The target was a death-on-curing family toxin of a type II toxin-antitoxin system from Phycisphaerae: MPEIVFLSPEDVIQIHRDQIEKYGGSPEVRDSGLLASAISTPESSFQGEYLHPSLPAMGAAYMFHLIQNHPFIDGNKRTGSMCALIFLNQNWAHLQVTVDQLGEMAFGIARSDLSKDQVIEIFEQHVEPYDSSDD

The starting design was a 77-residue minibinder: DEEEEAEKLMEEIEKMAEELEKEYGGEDADFTFRILILMLRIYLRRVSKGEATGDELLEKIKFFIDDLAKRIKAKKQ

The predicted pose of the binder on its target:
């Protein structure tokens, strides 16, 4: 089984600060417990098996939980979206959607119009590996 | 030294991002470069803490620069 590269709390904080620097807003964490929960959920396992058993499912979990948990004062949608994309890219995959589609998904999560299972399904349909199949 | 080399590469990538954004003028270019810049900053931090090697950073840089160039040429067509 290939070793999966997960995002650390430091990675997520760095991504959030970049979004705030670029687009404005408060850099403050609203709830550090909800932040830690959102960061740890994608790599959660039981009896040696991941609860999110694929790269797309793990990416979706980052996006869903960072947006739904609302751990930052500002930038939760952008941070959740970027964390999912960066996680996938670190693992030699990418989410094949447009910027508009990504934004619509983020709004859908924030408004509770999309369930976690729906976000996972979208990721599973649109995540592609970078390997030789990319060409 | 690896940290210094990585910072120079990051500057080169940012300069390349500016040139491509100027030529293609797209939010796609800005979005893609934002991902690349963030990944490189994360790997730079990991290298500086001994959690990753400079070779891993260089491999990631080369791969994503090539991928970005492909995407930009495809859109220019």
């Amino acid at each position: 089984m290939p070793e999966i590269v997960f995002l650390s709390p430091e990675d997520v904080i760095q991504i959030h600060r970049d979004q705030i620097e670029k687009y404005g807003g408060s850099p403050e964490v609203r709830d550090s417990g909800l932040l830690a929960s959102a960061i740890s959920t994608p790599e959660s396992s039981f009896q040696g098996e991941y609860l999110h058993p694929s790269l797309p499912a793990m990416g979706a979990a980052y996006m869903f939980h960072l947006i739904q948990n609302h751990p930052f004062i500002d930038g939760n949608k952008r941070t959740g979206s970027m964390c999912a994309l960066i996680f996938l890219n670190q693992n030699w995959a990418h989410l094949q959607v447009t910027v508009d589609q990504l934004g619509e998904m983020a709004f859908g999560i924030a408004r509770s119009d999309l369930s976690k299972d729906q976000v996972i399904e979208i990721f599973e349909q649109h995540v592609e590996p970078y390997d030789s199949s990319d060409d | 030294d690896e940290e210094e080399e990585a910072e120079k590469l990051m500057e080169e990538i940012e300069k390349m991002a500016e040139e491509l954004e100027k030529e293609y003028g797209g939010e796609d270019a800005d979005f893609t470069f934002r991902i690349l810049i963030l990944m490189l900053r994360i790997y730079l931090r990991r290298v500086s803490k001994g959690e990753a090697t400079g070779d891993e950073l260089l491999e990631k840089i080369k791969f994503f620069i090539d991928d970005l160039a492909k995407r930009i040429k495809a859109k220019k067509q």

The site was mostly helical. Target I15, M82, L85, I86, V99 and L102 formed a hydrophobic surface, bordered by acidic E10, D11 and D18, polar N89 and Q90, and the aromatic loop residues W92 and Y130. Binder helix 2 covered the hydrophobic surface and presented arginines to the acidic edge, while helix 3 met the aromatic residues.

All structures were modelled, and the effect of each change on binding was computed rather than measured.

## Variant 1

For I42→V in binder helix 2, the predicted verdict on binding was unfavorable. Isoleucine had rested against target D11 and I15, whereas valine, one carbon smaller, reached only D11. The salt bridge from binder R46 to target D11 also disappeared, although the contacts did not establish which loss mattered. The starting sequence remained the working design.

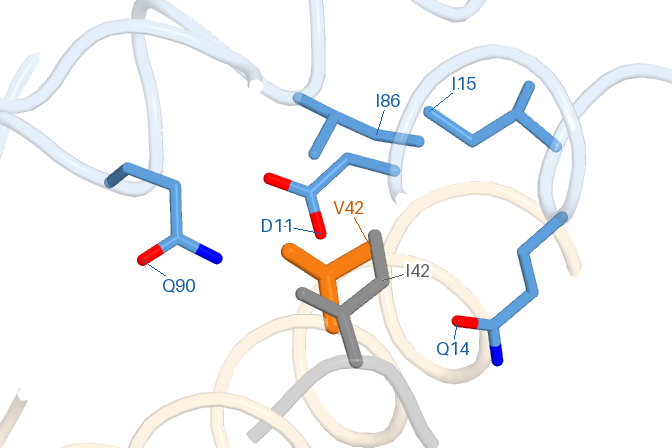
I42→V is shown with the old side chain in gray, the new one in orange, and target D11, Q14, I15, I86 and Q90 in blue. Each close-up shows one of several predicted models, with close polar atoms joined by dashes; only those that persist from model to model count as bonds in the text.

## Variant 2

I35→Y + R46→F was classified computationally as strongly affinity-reducing and was discarded. In helix 2, I35 had contacted target M82 and L85, and R46 had paired with target D11. The variant could not be placed reliably on the target. Crowding by tyrosine and loss of the charge pair were both possible causes.

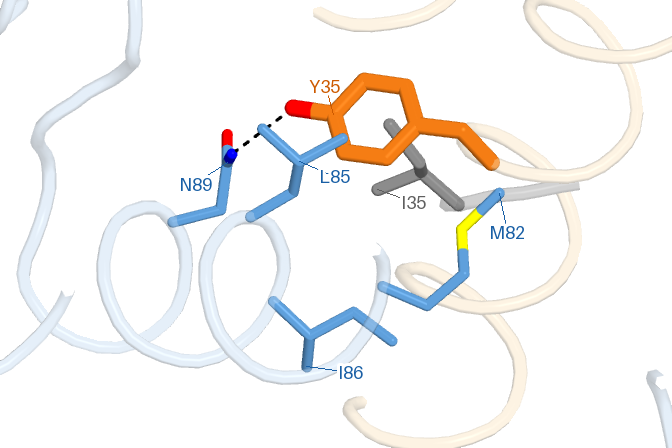
I35→Y is shown beside target M82, L85, I86 and N89.

## Variant 3

The predicted outcome of D30→N + K70→Q was no real change in binding, and neither was kept. Neutralizing D30 in helix 2 removed its salt bridge to target K22, while position 70 in helix 3 made no stable contact in either form. New hydrogen bonds from binder D28 to the target V99 backbone and from binder R34 to target Y23 may have compensated.

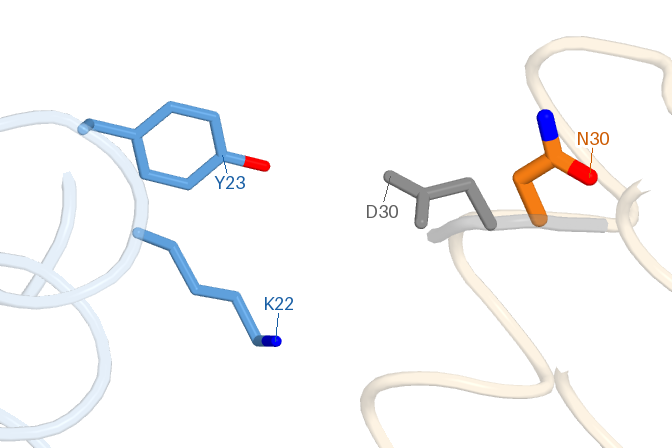
D30→N is shown near target K22 and Y23.

## Variant 4

F64→Y in helix 3 neither helped nor hurt modelled binding and was not adopted. Phenylalanine had touched target N89 and Y130. Tyrosine stayed against N89 and hydrogen-bonded to its backbone but lost Y130, suggesting a roughly even exchange.

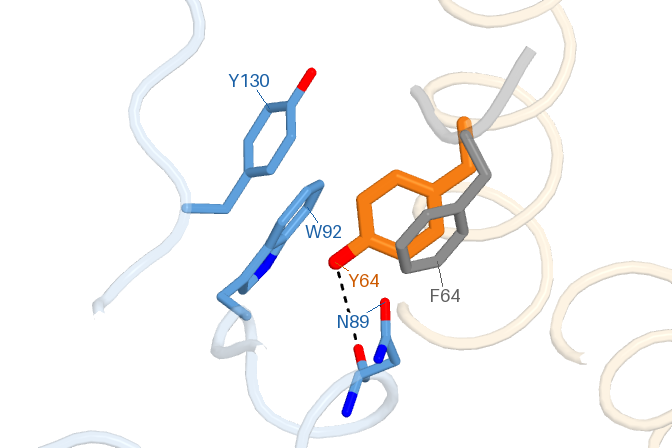
F64→Y is shown with target N89, W92 and Y130.

## Variant 5

With I35→V + E59→Y in place, the binder was expected to bind better. In helix 2, valine preserved the contacts with target M82 and L85 and added I86. In helix 3, glutamate had only grazed target W92, whereas tyrosine lay against it, plausibly offering the indole ring a better partner. The contributions were not separated, and both substitutions entered the working design.

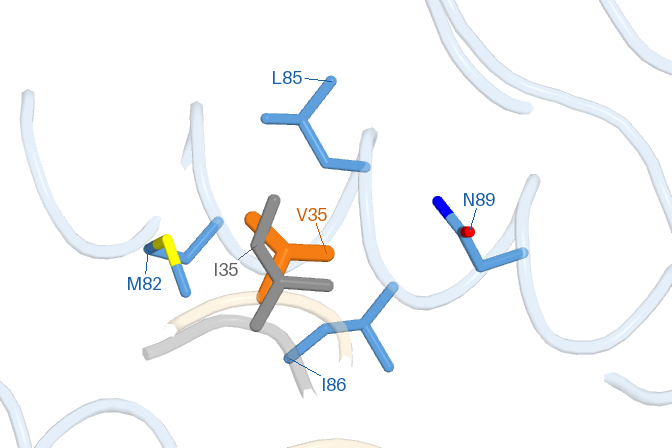
I35→V is shown among target M82, L85, I86 and N89.

## Variant 6

The computed verdict on M39→H in helix 2 was favorable, and it was carried forward. Methionine had contacted target I86, N89 and Q90. Histidine retained I86 and N89, and a backbone hydrogen bond linked it to Q90. A compact, polar ring may suit this boundary between hydrophobic and amide side chains, although contacts also shifted elsewhere, including a regained salt bridge from binder D30 to target K22.

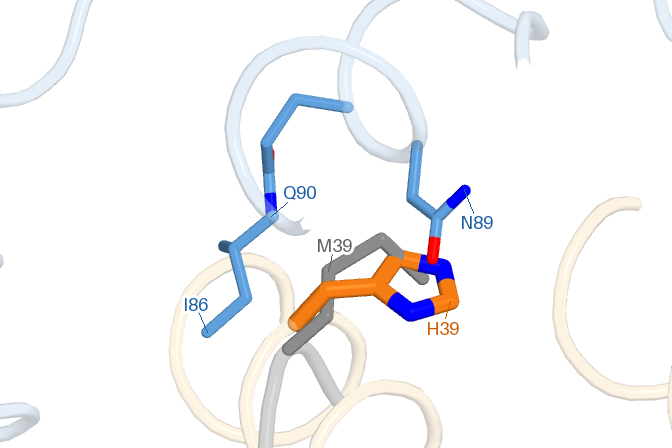
M39→H is shown beside target I86, N89 and Q90.

## Variant 7

K60→R + F63→T, both in helix 3, was predicted to be affinity-reducing and was dropped. Arginine kept the contact with target W92 but hydrogen-bonded to the backbone of Q90 instead of N89. F63 had spanned target W92 and Y130, while threonine reached only W92. Reduced coverage of the aromatic residues was a plausible cause, though neither substitution was tested alone.

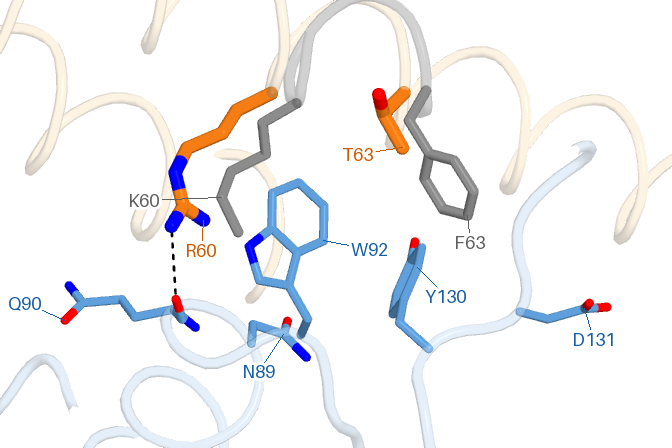
K60→R + F63→T is shown with target N89, Q90, W92, Y130 and D131.

## Variant 8

The outcome of D1→S + T32→E + I42→V was a predicted loss of binding, leaving the working design unchanged. Neither the binder's N-terminal residue nor position 32 in helix 2 engaged the target before or after. Here V42 kept target D11 and I15 and added I86, so the contacts did not explain the loss.

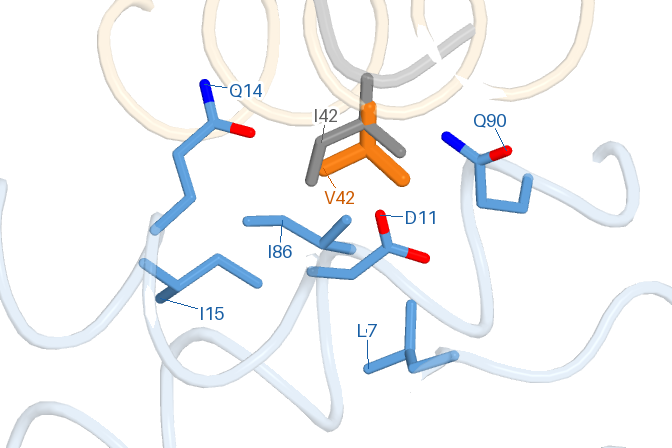
I42→V is shown among target L7, D11, Q14, I15, I86 and Q90.

## Variant 9

E21→G + L38→R + Y59→L greatly hurt modelled binding and was rejected. L38 in helix 2 had contacted target D18 and I86. Arginine formed a salt bridge with D18 but also lay against hydrophobic I15 and I86, where a charged residue may be costly. In helix 3, Y59 had contacted target W92 and hydrogen-bonded to target D135, whereas leucine only brushed W92. Position 21 made no stable target contact, but glycine could have destabilized helix 1.

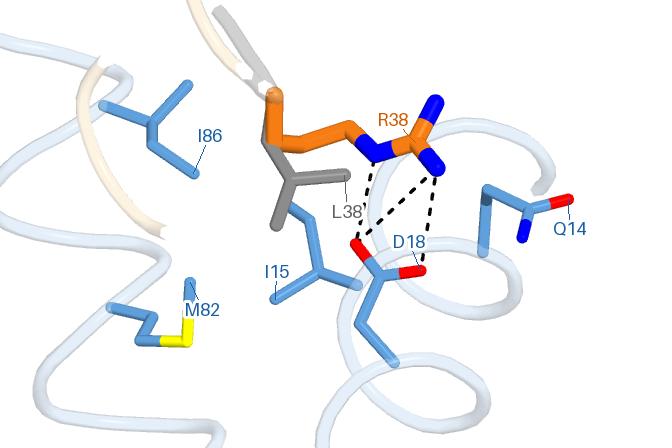
L38→R is shown with target Q14, I15, D18, M82 and I86.

## Variant 10

With E2→K + I37→L in place, the binder was expected to bind about equally well. These positions, in helices 1 and 2 respectively, had no lasting target contact in either form, which probably explained why even a charge reversal was tolerated. Neither substitution was retained.

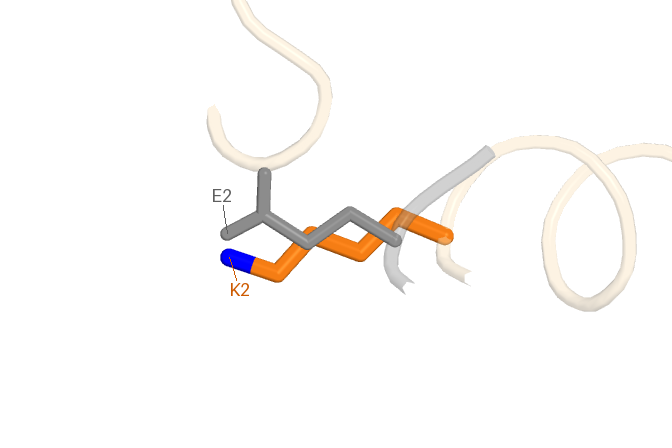
E2→K is shown with no target residue close enough to be drawn.

## Variant 11

For R45→Y in helix 2, the predicted verdict was unfavorable. Arginine had formed salt bridges with target E10 and D11 and a hydrogen bond with Q14. Tyrosine touched and hydrogen-bonded to E10 alone. A neutral ring apparently could not replace a flexible cation at this acidic edge, and R45 stayed.

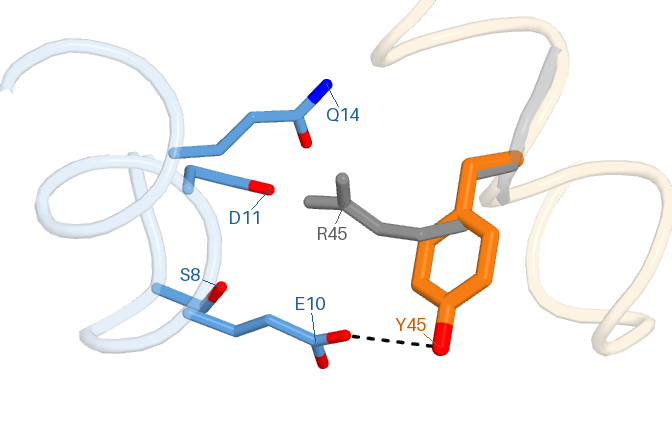
R45→Y is shown near target S8, E10, D11 and Q14.

## Variant 12

L38→M + T53→D + L58→I was classified computationally as affinity-enhancing and became the working design. Methionine kept leucine's contacts with target D18 and I86 and extended to Q14 and I15. Its flexible chain reached the same residues as arginine had in variant 9, perhaps more favorably for being uncharged. Binder positions 53, in a loop, and 58, in helix 3, remained without stable target contacts, although indirect contributions could not be excluded.

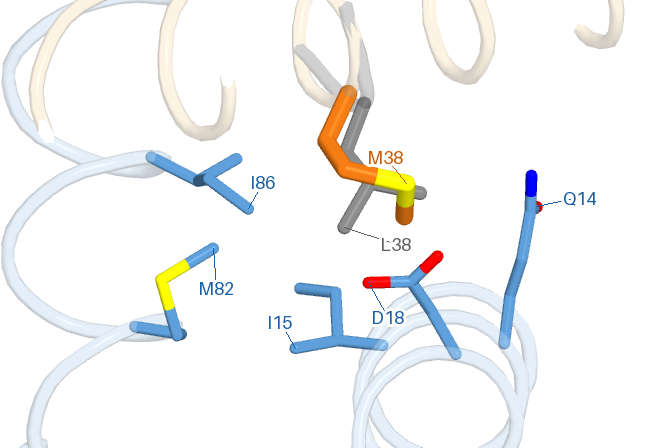
L38→M is shown among target Q14, I15, D18, M82 and I86.

## Variant 13

The outcome of F31→L + D67→F was a predicted gain in binding, and both were carried forward. In helix 2, leucine kept target L85 and V99 but gave up M82 and L102. In helix 3, D67 had by then lost its initial contact with target Y130, and phenylalanine settled against that ring. The aromatic contact may have outweighed the smaller footprint at position 31, or leucine may itself have fitted better.

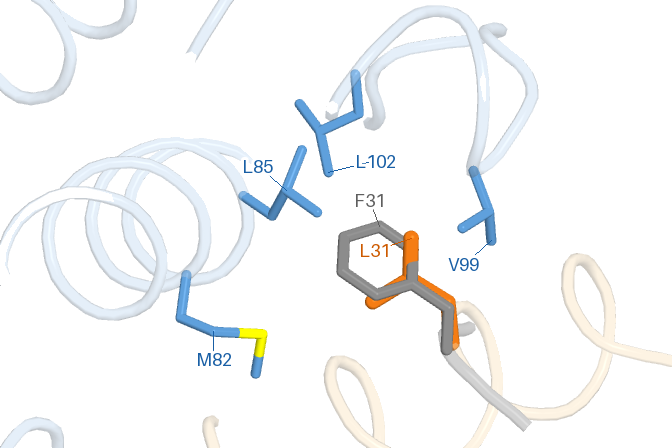
F31→L is shown beside target M82, L85, V99 and L102.

## Variant 14

Binder K22→E + L36→I neither helped nor hurt predicted binding and was set aside. Position 22 in helix 1 did not engage the target with either charge. In helix 2, L36 had skimmed target N89, and isoleucine made similarly marginal contact with N89 and Y130, consistent with a peripheral role.

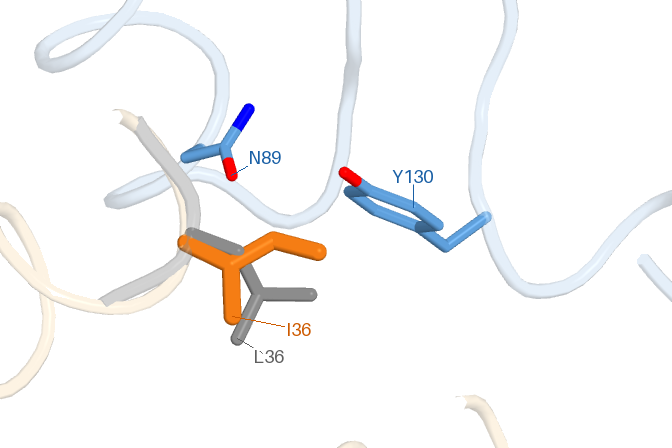
L36→I is shown near target N89 and Y130.

## Variant 15

With E27→P + R41→K in helix 2, binding was expected to stay about the same, and neither was adopted. Proline maintained contact with target V99 and removed a negative charge near target D100, without evident benefit. Binder R41 no longer held its initial salt bridge to target D18, and lysine likewise found no stable partner.

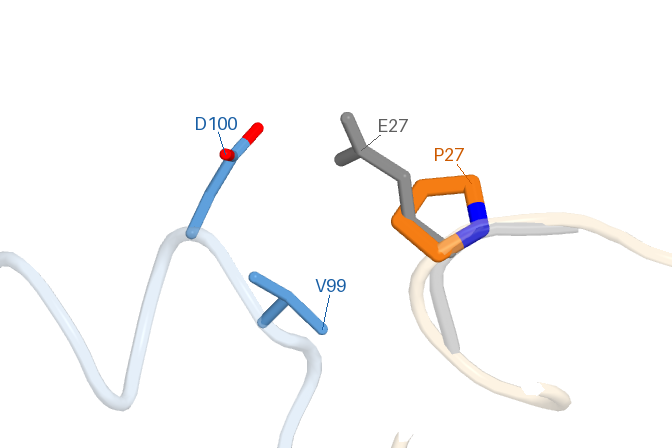
E27→P is shown with target V99 and D100.

## Variant 16

The computed verdict on E27→P + I42→V was neutral, and the working design was unchanged. Proline again removed the like charge near target D100 but only grazed V99. Valine kept target D11 and lost I15, as in variant 1, yet no net penalty followed. The cost of valine may therefore have depended on the surrounding sequence.

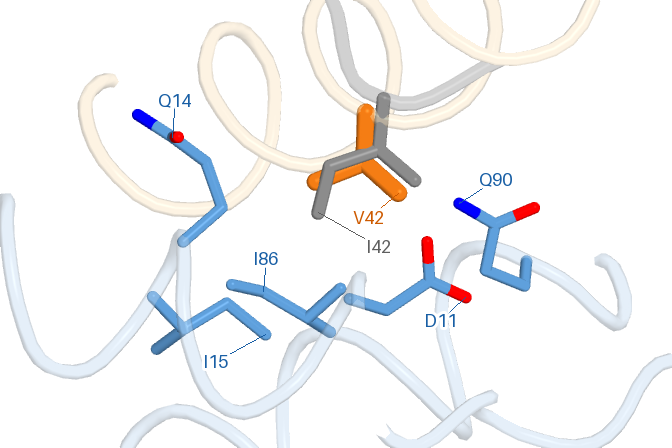
I42→V is shown beside target D11, Q14, I15, I86 and Q90.

## Variant 17

K49→P + F63→W was predicted to be strongly affinity-reducing and was discarded. Proline removed the salt bridge from K49 to target E10 and, lacking a backbone amide hydrogen, may have distorted the end of helix 2. In helix 3, the larger tryptophan kept target W92 and exchanged D131 for Y130. Binder E27 and D28 also lost contacts with target V99 and T98, suggesting a wider shift that could not be assigned to either substitution.

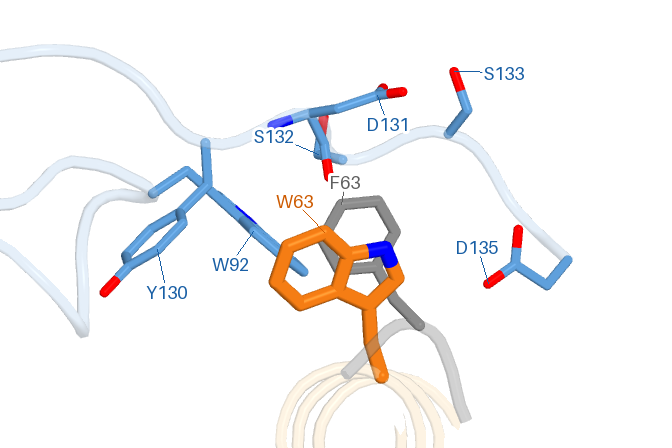
F63→W is shown with target W92, Y130, D131, S132, S133 and D135.

## Variant 18

H39→Q + K60→E + F64→I severely hurt modelled binding and was rejected. In helix 2, glutamine kept target N89 but lost Q90. In helix 3, K60 had hydrogen-bonded to the target backbone at N89 and Q90 and leaned on W92. Glutamate, which cannot donate to backbone carbonyls, kept none of these contacts, and isoleucine lost those of F64 with target W92 and Y130. Together, the changes probably loosened this side of the interface.

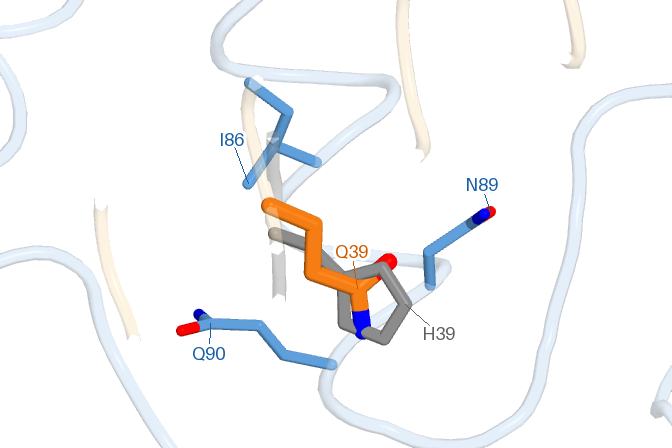
H39→Q is shown near target I86, N89 and Q90.

## Final design

The best design was variant 13, which was predicted to bind far better than the start. It carried F31→L + I35→V + L38→M + M39→H + T53→D + L58→I + E59→Y + D67→F, and its interface was modelled with confidence.

Its sequence was: DEEEEAEKLMEEIEKMAEELEKEYGGEDADLTFRVLIMHLRIYLRRVSKGEADGDELIYKIKFFIDFLAKRIKAKKQ

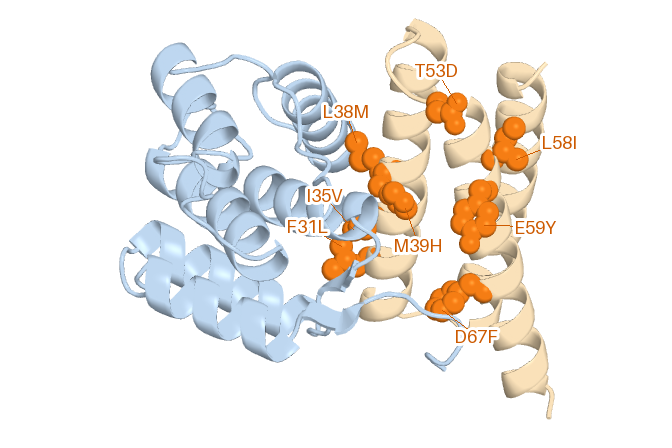
The final complex is shown with the target in pale blue, the binder in pale orange, and side chains that differ from the start as orange spheres.

## Preferences of the target

Along binder helix 2, the predictions favored aliphatic side chains of moderate size over the hydrophobic surface: L31 at target L85 and V99, V35 at target M82, L85 and I86, M38 at target I15 and I86, and I42 at target I15. Binder H39 suited the polar border at target N89 and Q90. Cationic R34, R45, R46 and K49 complemented target E10, D11 and D18, with the most direct evidence for R45.

On helix 3, the predictions favored aromatic residues at positions 59, 63, 64 and 67 around target W92 and Y130, with K60 donating hydrogen bonds to the target backbone at N89 and Q90.

They disfavored replacing R45 with tyrosine, and no variant with valine at position 42 improved predicted binding. Other changes to avoid, implicated only in combination, were a bulky ring at 35, a charge at 38, phenylalanine at 46, an acid at 60, glycine or proline at helical positions 21 and 49 respectively, tryptophan at 63, and removal of the helix 3 aromatic rings.